# Nanobody variants against a RelE/StbE family toxin

The target is a type II toxin-antitoxin system mRNA interferase toxin of the RelE/StbE family, from Cyanophyceae.

Target sequence: MSYEIGFKPSALKEIRKLDEFTRQGIISEIELLADNPRPDGCKKLKGESNLYRIRVLGNYRVVYEIQDRKLIVTVVKVGHRRDVYR

Starting nanobody, numbered sequentially like the target: DVQLVESGGGLVQPGGSLRLSCAYSGSISNIRSMDWYRQAPGKERELVAGIGKSTTNYADSTNYADSVKGRFTISRDSAKNTVYLQMNSLKPEDTAVYYCNANVDTADGEYDYWGQGTQVTVSS

A model of the two together, with the target as the first chain:
Amino acid sequence: MSYEIGFKPSALKEIRKLDEFTRQGIISEIELLADNPRPDGCKKLKGESNLYRIRVLGNYRVVYEIQDRKLIVTVVKVGHRRDVYR
Amino acid sequence: DVQLVESGGGLVQPGGSLRLSCAYSGSISNIRSMDWYRQAPGKERELVAGIGKSTTNYADSTNYADSVKGRFTISRDSAKNTVYLQMNSLKPEDTAVYYCNANVDTADGEYDYWGQGTQVTVSS
Repeated sequence: MSYEIGFKPSALKEIRKLDEFTRQGIISEIELLADNPRPDGCKKLKGESNLYRIRVLGNYRVVYEIQDRKLIVTVVKVGHRRDVYR
Repeated sequence: DVQLVESGGGLVQPGGSLRLSCAYSGSISNIRSMDWYRQAPGKERELVAGIGKSTTNYADSTNYADSVKGRFTISRDSAKNTVYLQMNSLKPEDTAVYYCNANVDTADGEYDYWGQGTQVTVSS
């Protein structure tokens, strides 16, 4: 069962700021969430409903929401780990 | 608990080289990435270089601040539980206290451990 991948406008803006290598690596990892929205090593964020995080390229994070009933993954934030949990 | 001990700082002339080491110990199986940060007087602590794994990829990836790309290299020797920062072509602007950081997964998210720092001074 495949999920549709959506992005908040602010997450797209964050992705656009990244250099090409980082952006390609992050997009590649996000696409894998369509087939498995809860890969091994993902973390559910405490205090937030259905928000999850994966690590990309060591120091980058992708924060996303899963709506299982609708089969939708929405990318909420993308950035370096220093910035992403604000 | 993770313990981090930096070494290798010192005084060096512009154009010179230093290698920083960060030995890590304790509950190291949860370490997902390790970073070097630096803080110059009057400035905020900034990321210099990092090494770590993606959630879906087992190989280490490296990243660098633009100001050090091509001059600094981060590496890890897992047999020695040590992360290195090789610093070449040093400039006075590289003068700072350098801190080792280990980022671990926890039940609630992630947590950072920090070393005490090692001074690097580049003076003409």

Every structure and binding outcome described here is a computational prediction, not a measurement.

## S to N at position 33 and Y to K at position 58

The predicted verdict on this variant is improved binding, and it becomes the incumbent. In CDR1, S33 only grazes the target, whereas N33 hydrogen-bonds to target R55 and N59 and rests against G58. The longer amide plausibly reaches partners that serine cannot. Position 58, in CDR2, makes no lasting contact as either residue, although its contribution cannot be separated out.

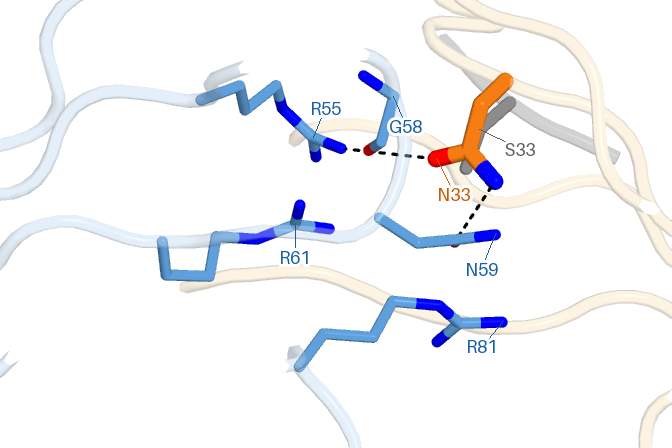
S to N at position 33 near target R55, G58, N59, R61 and R81, with the old side chain gray, the new one orange and target residues blue. The close-ups each come from a single predicted structure, whose polar contacts are dashed; the discussion ignores those that don't recur across predictions.

## S to D at position 54 and T to S at position 55

Following these CDR2 edits, predicted binding is essentially unaltered, and the incumbent stays. D54 keeps the serine's hydrogen bond to the backbone of target L57 but brings a negative charge close to target E29. S55 loses the threonine's packing on target P39 while adding hydrogen bonding to the G41 backbone. Gains and losses may cancel.

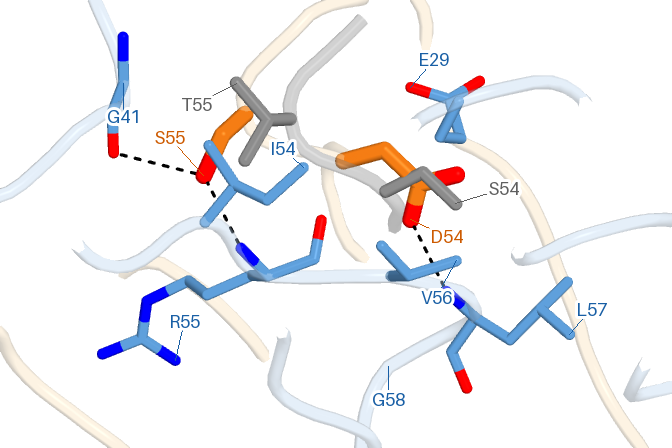
S to D at position 54 and T to S at position 55, near target E29, G41, R55 and L57.

## S to L at position 54 and T to S at position 55

Computed affinity for this variant declines from that of the incumbent. Both residues loosen to glancing contact, giving up their hydrogen bonds to the backbone of target L57 and R55. Only position 54 differs from the preceding variant, so leucine is less suitable than aspartate here, perhaps because its nonpolar bulk displaces the loop.

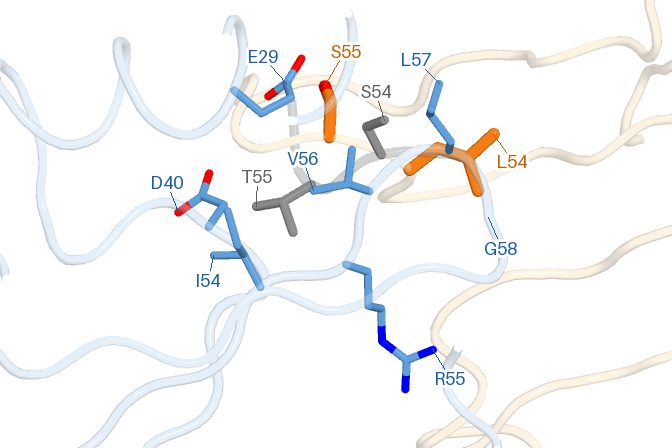
S to L at position 54 and T to S at position 55, near target E29, D40, R55 and L57.

## A to P at position 107 and G to Y at position 109

These CDR3 edits probably make a far worse binder, according to a prediction that yields no reliable pose. A107 and G109 originally just brush target K43, so lost contacts explain little. Proline restricts the backbone and tyrosine removes glycine's flexibility, and either could distort the loop.

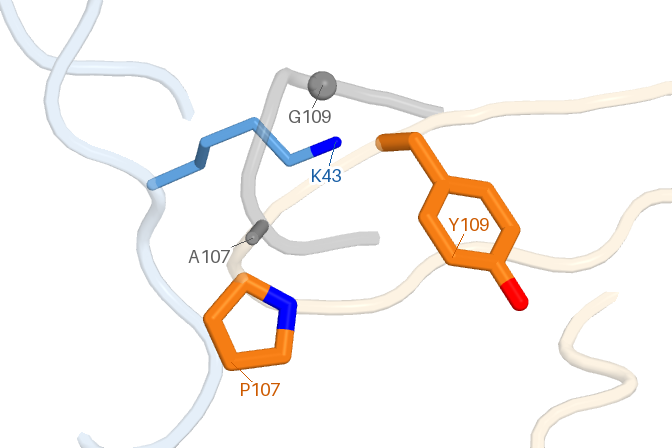
A to P at position 107 and G to Y at position 109, near target K43.

## N to S at position 30 and N to T at position 57

The computed verdict on this pair is improved binding, making it the new incumbent. Position 30, in CDR1, has no stable contact before or after. In CDR2, T57 packs against target E29, where asparagine had no steady partner. Binder S54 now hydrogen-bonds to E29, binder T55 touches target C42, and binder K58 bonds to the backbone of target D40. The benefit may come from a better-seated CDR2.

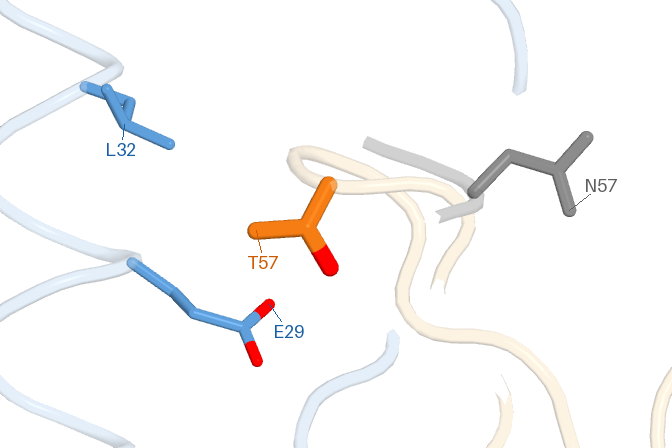
N to T at position 57 near target E29 and L32, with the old binder overlaid on the new pose.

## T to V at position 55 and K to R at position 58

After these CDR2 edits, modelled binding is greatly reduced. T55 nestles among target P39, G41, C42 and I54 and hydrogen-bonds to the backbone of target R55. Valine, similar in shape but lacking the hydroxyl, retains only the packing on P39 and I54. R58 also loses the lysine's bond to target D40, so either edit may be responsible.

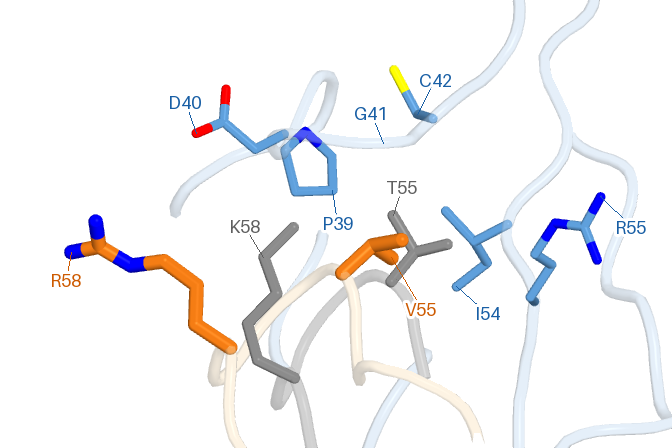
T to V at position 55 and K to R at position 58, near target P39, D40, I54 and R55.

## T to E at position 55 and D to E at position 112

Predicted affinity here falls far below the incumbent's, and the complex cannot be placed with confidence. Glutamate puts a long, charged side chain where T55 fits closely against the target backbone. In CDR3, the other edit preserves the charge with which D112 pairs with target R81 but lengthens its reach. Either could spoil the fit.

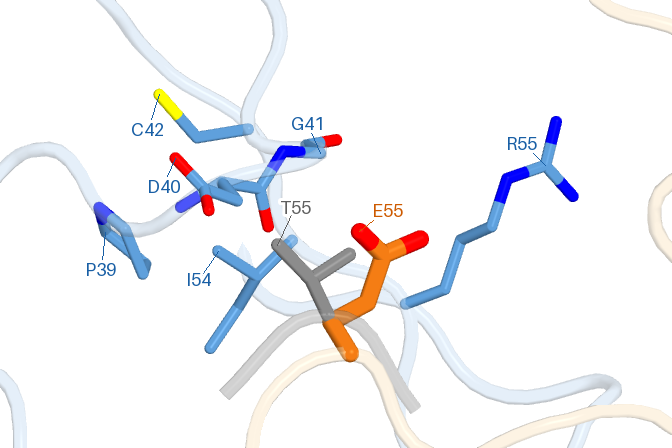
T to E at position 55, near target P39, G41, I54 and R55.

## T to Y at position 57 and N to Y at position 103

This variant is expected to be a much worse binder, with no dependable pose. In the incumbent, T57 rests on target E29, while N103 in CDR3 hydrogen-bonds to target R55 and R61 and packs against R81. An aromatic ring may be too large for either site.

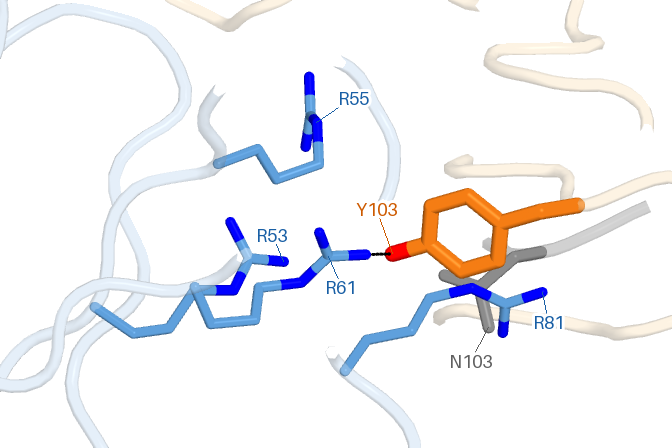
N to Y at position 103, near target R53, R55, R61 and R81.

## G to R at position 52 and D to V at position 108

The predicted verdict on these edits is sharply reduced binding, and the pose is uncertain. G52 in CDR2 lightly touches target G58, where arginine may lack room. In CDR3, valine removes the charge behind the salt bridge from D108 to target K46. The two effects cannot be disentangled.

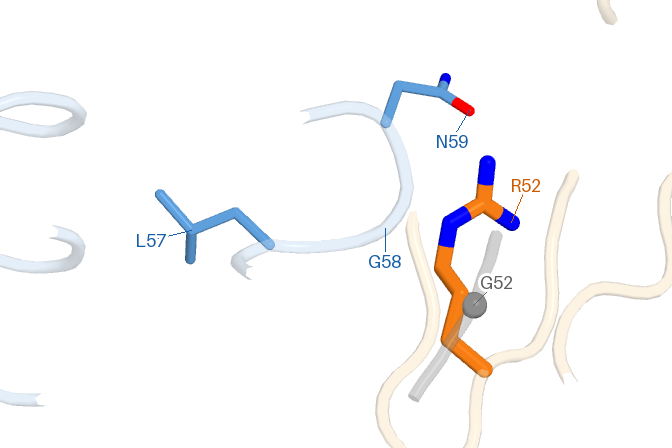
G to R at position 52, near target L57, G58 and N59.

## R to Y at position 32 and T to S at position 56

Following these edits, predicted binding is reduced. In CDR1, Y32 lies against target R55 just as arginine does. In CDR2, S56 still hydrogen-bonds to target E29 but loses the threonine's packing on target L32. Neighboring binder S54 loses its hydrogen bond to E29, and binder T57 its packing there, suggesting that the missing methyl group may help seat the loop.

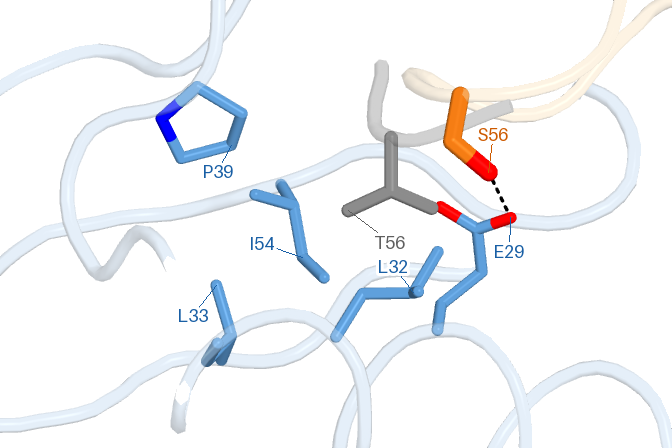
T to S at position 56, near target E29, L32, L33, P39 and I54.

## T to I at position 57 and D to N at position 105

Modelled affinity for this pair drops well below the incumbent's. I57 maintains the packing on target E29. In CDR3, D105 forms salt bridges with target R53 and R55, which asparagine replaces with neutral hydrogen bonds. Lost charge pairing is the likelier cause, although the isoleucine is not tested alone.

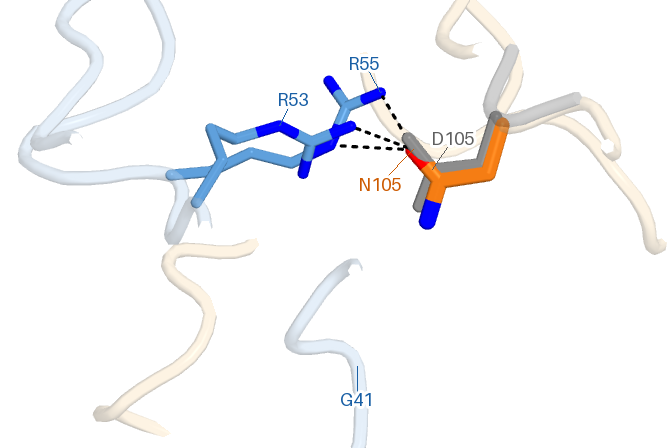
D to N at position 105, near target G41, R53 and R55.

## D to N at position 105 and D to N at position 112

The model marks this variant as probably a far worse binder and finds no trustworthy pose. The amides preserve the size of the aspartates but remove the charges that pair with target R53, R55 and R81. This arginine-rich surface appears to need more than hydrogen bonding.

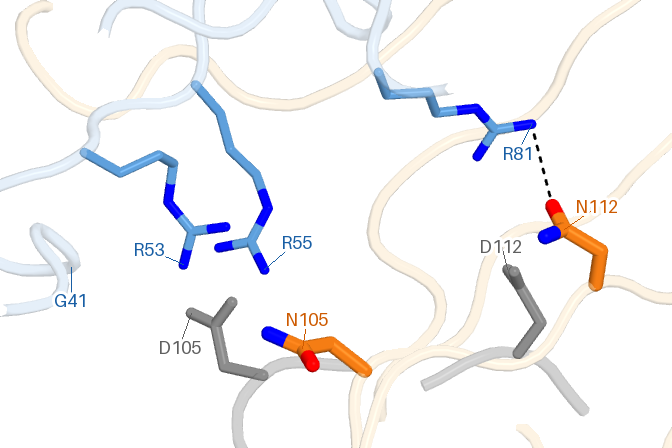
D to N at positions 105 and 112, near target G41, R53, R55 and R81.

## N to S at position 33 and D to E at position 105

The computed verdict on this pair is greatly reduced binding. S33 keeps a hydrogen bond to target N59 but no longer packs on G58. E105 retains the salt bridges to target R53 and R55 and adds one to K43. Elsewhere, framework Y37 and N63 lose hydrogen bonds to target R81 and N59, respectively. These contacts do not readily explain so large a decline, but preserving charge is evidently no guarantee.

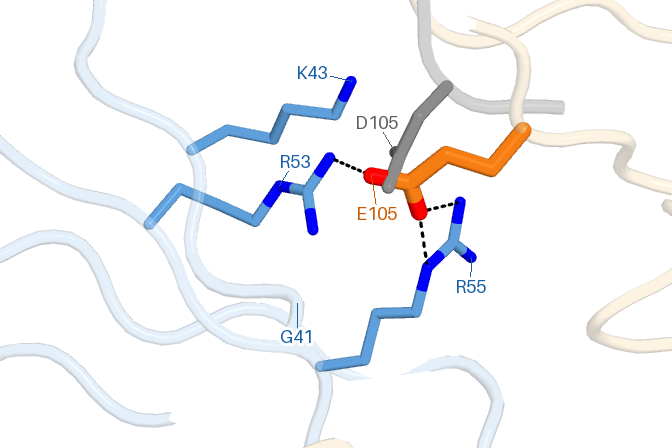
D to E at position 105, near target G41, K43, R53 and R55.

## R to L at position 32 and D to E at position 108

With these edits, predicted binding is much reduced. Binder L32 preserves the packing on target R55, but E108 fails to hold the aspartate's salt bridge to target K46. Binder N103 also loses its hydrogen bond to R55. The longer acid may sit poorly in CDR3, though both replacements of R32 also accompany declines.

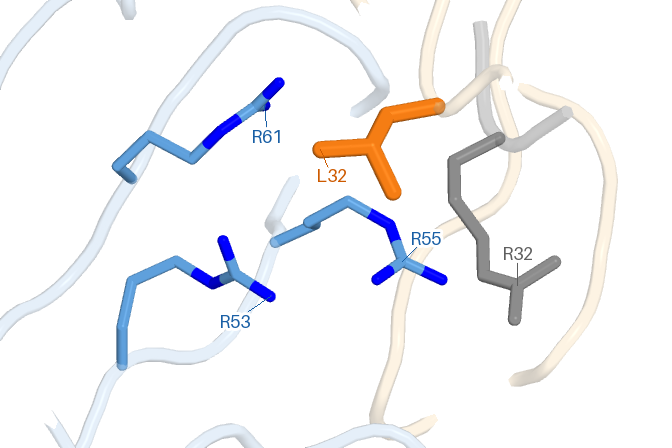
R to L at position 32, near target R53, R55 and R61.

## N to S at position 103 and D to T at position 112

Expected affinity for this CDR3 variant is far below the incumbent's. S103 still touches target R81 but loses the hydrogen bonds to R55 and R61, probably because it is too short. T112 only skims R81, without a salt bridge. Both edits weaken contact with the same arginine cluster.

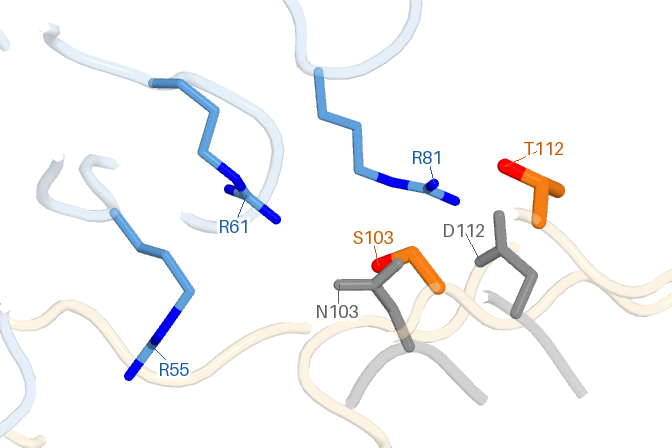
N to S at position 103 and D to T at position 112, near target R55, R61 and R81.

## K to R at position 53 and T to L at position 106

By prediction, this variant is probably a far better binder, and it becomes the incumbent. The direct contacts do not explain why. Binder position 53, in CDR2, still only brushes target R55, and L106 in CDR3 keeps the threonine's backbone hydrogen bond to target K43. Framework N63 gains a bond to the backbone of target L57 and packs on N59, while binder N33 and D35 lose their bonds to N59. A subtle repositioning is possible, but neither edit can be credited alone.

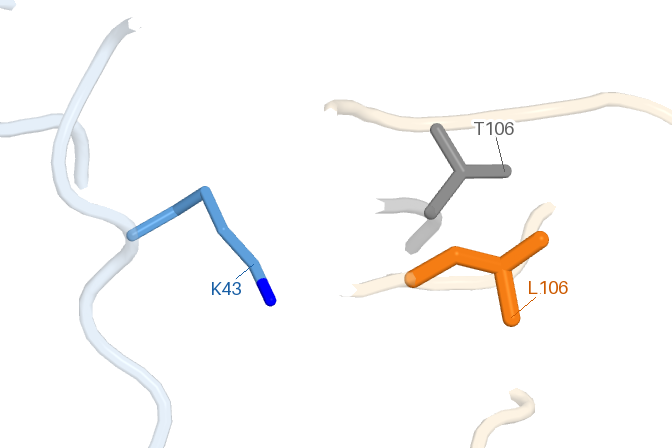
T to L at position 106, near target K43.

## S to N at position 54 and T to S at position 55

The modelled verdict on these edits is strongly reduced binding. N54 exchanges the serine's hydrogen bond to target E29 for packing there and a bond to the L57 backbone. S55 keeps backbone hydrogen bonding but loses contact with target P39 and C42. Binder D35 loses its salt bridge to target R81, and binder K58 its bond to D40. Since S55 is tolerated alongside D54 in an earlier background, the cost seems to depend on context.

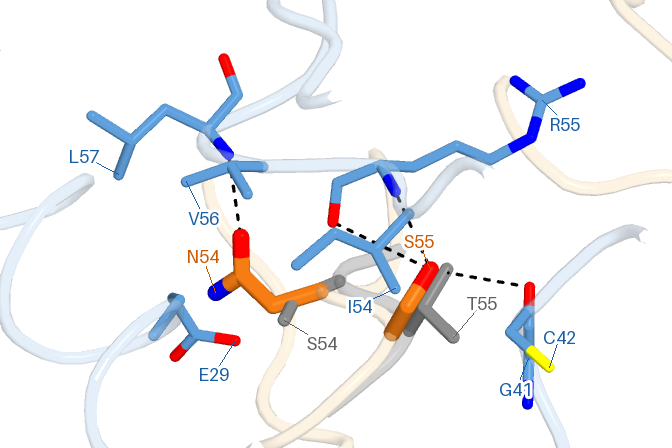
S to N at position 54 and T to S at position 55, near target E29, G41, R55 and L57.

## D to G at position 35 and T to I at position 55

Following these edits, computed binding is greatly reduced. In CDR1, glycine abolishes the salt bridge from D35 to target R81. I55 leaves the backbone of target R55 and lies instead against target E29, L32 and P39. As with valine, a residue without a hydroxyl seems unable to hold the threonine's place, although the lost charge may matter as much.

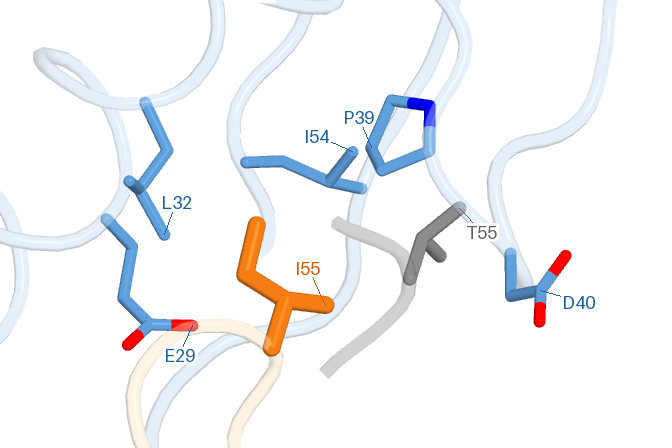
T to I at position 55 near target E29, L32, P39, D40 and I54, with the old binder overlaid on the new pose.

## The final design

The best design carries S30, N33, R53, T57, K58 and L106. It is predicted to bind far better than the starting nanobody, through a confidently modelled interface.

Final sequence: DVQLVESGGGLVQPGGSLRLSCAYSGSISSIRNMDWYRQAPGKERELVAGIGRSTTTKADSTNYADSVKGRFTISRDSAKNTVYLQMNSLKPEDTAVYYCNANVDLADGEYDYWGQGTQVTVSS

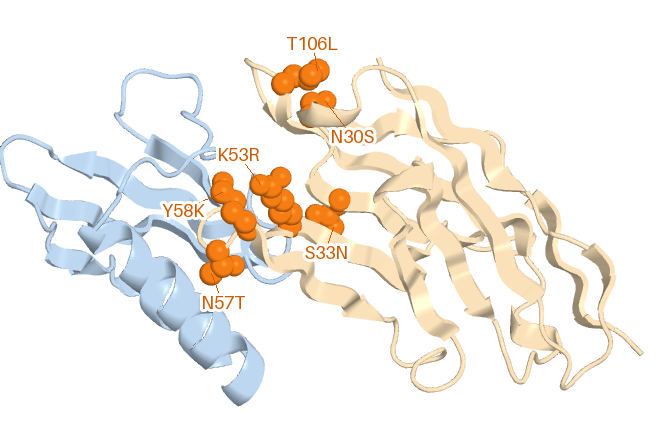
The final complex, with the target pale blue, the binder pale orange and side chains that differ from the start as orange spheres.

## What the target wants from a binder

The predictions favor acidic side chains facing the target's arginines. Binder D105 pairs with target R53 and R55, binder E110 with R53 and R61, and binder D35 and D112 with R81. Binder N103 adds an amide hydrogen bond to R55. Variants that neutralize or lengthen the aspartates, or resize N103, all fare poorly in prediction, though always with a second edit present.

In CDR2, the predictions favor small hydroxyl-bearing residues. Binder S54, T56 and T57 gather around target E29, while T55 combines packing among target P39, G41, C42 and I54 with hydrogen bonding to the R55 backbone. Binder K58 reaches the backbone of target D40, and N33 in CDR1 that of target G58. Binder R53 and L106 are favored as a pair, for reasons the contacts leave unclear.

The models argue against bulky or purely hydrophobic replacements at binder positions 54, 55 and 57, and against the combination of proline and tyrosine at 107 and 109. Even edits that preserve charge or shape should be treated with caution at this interface.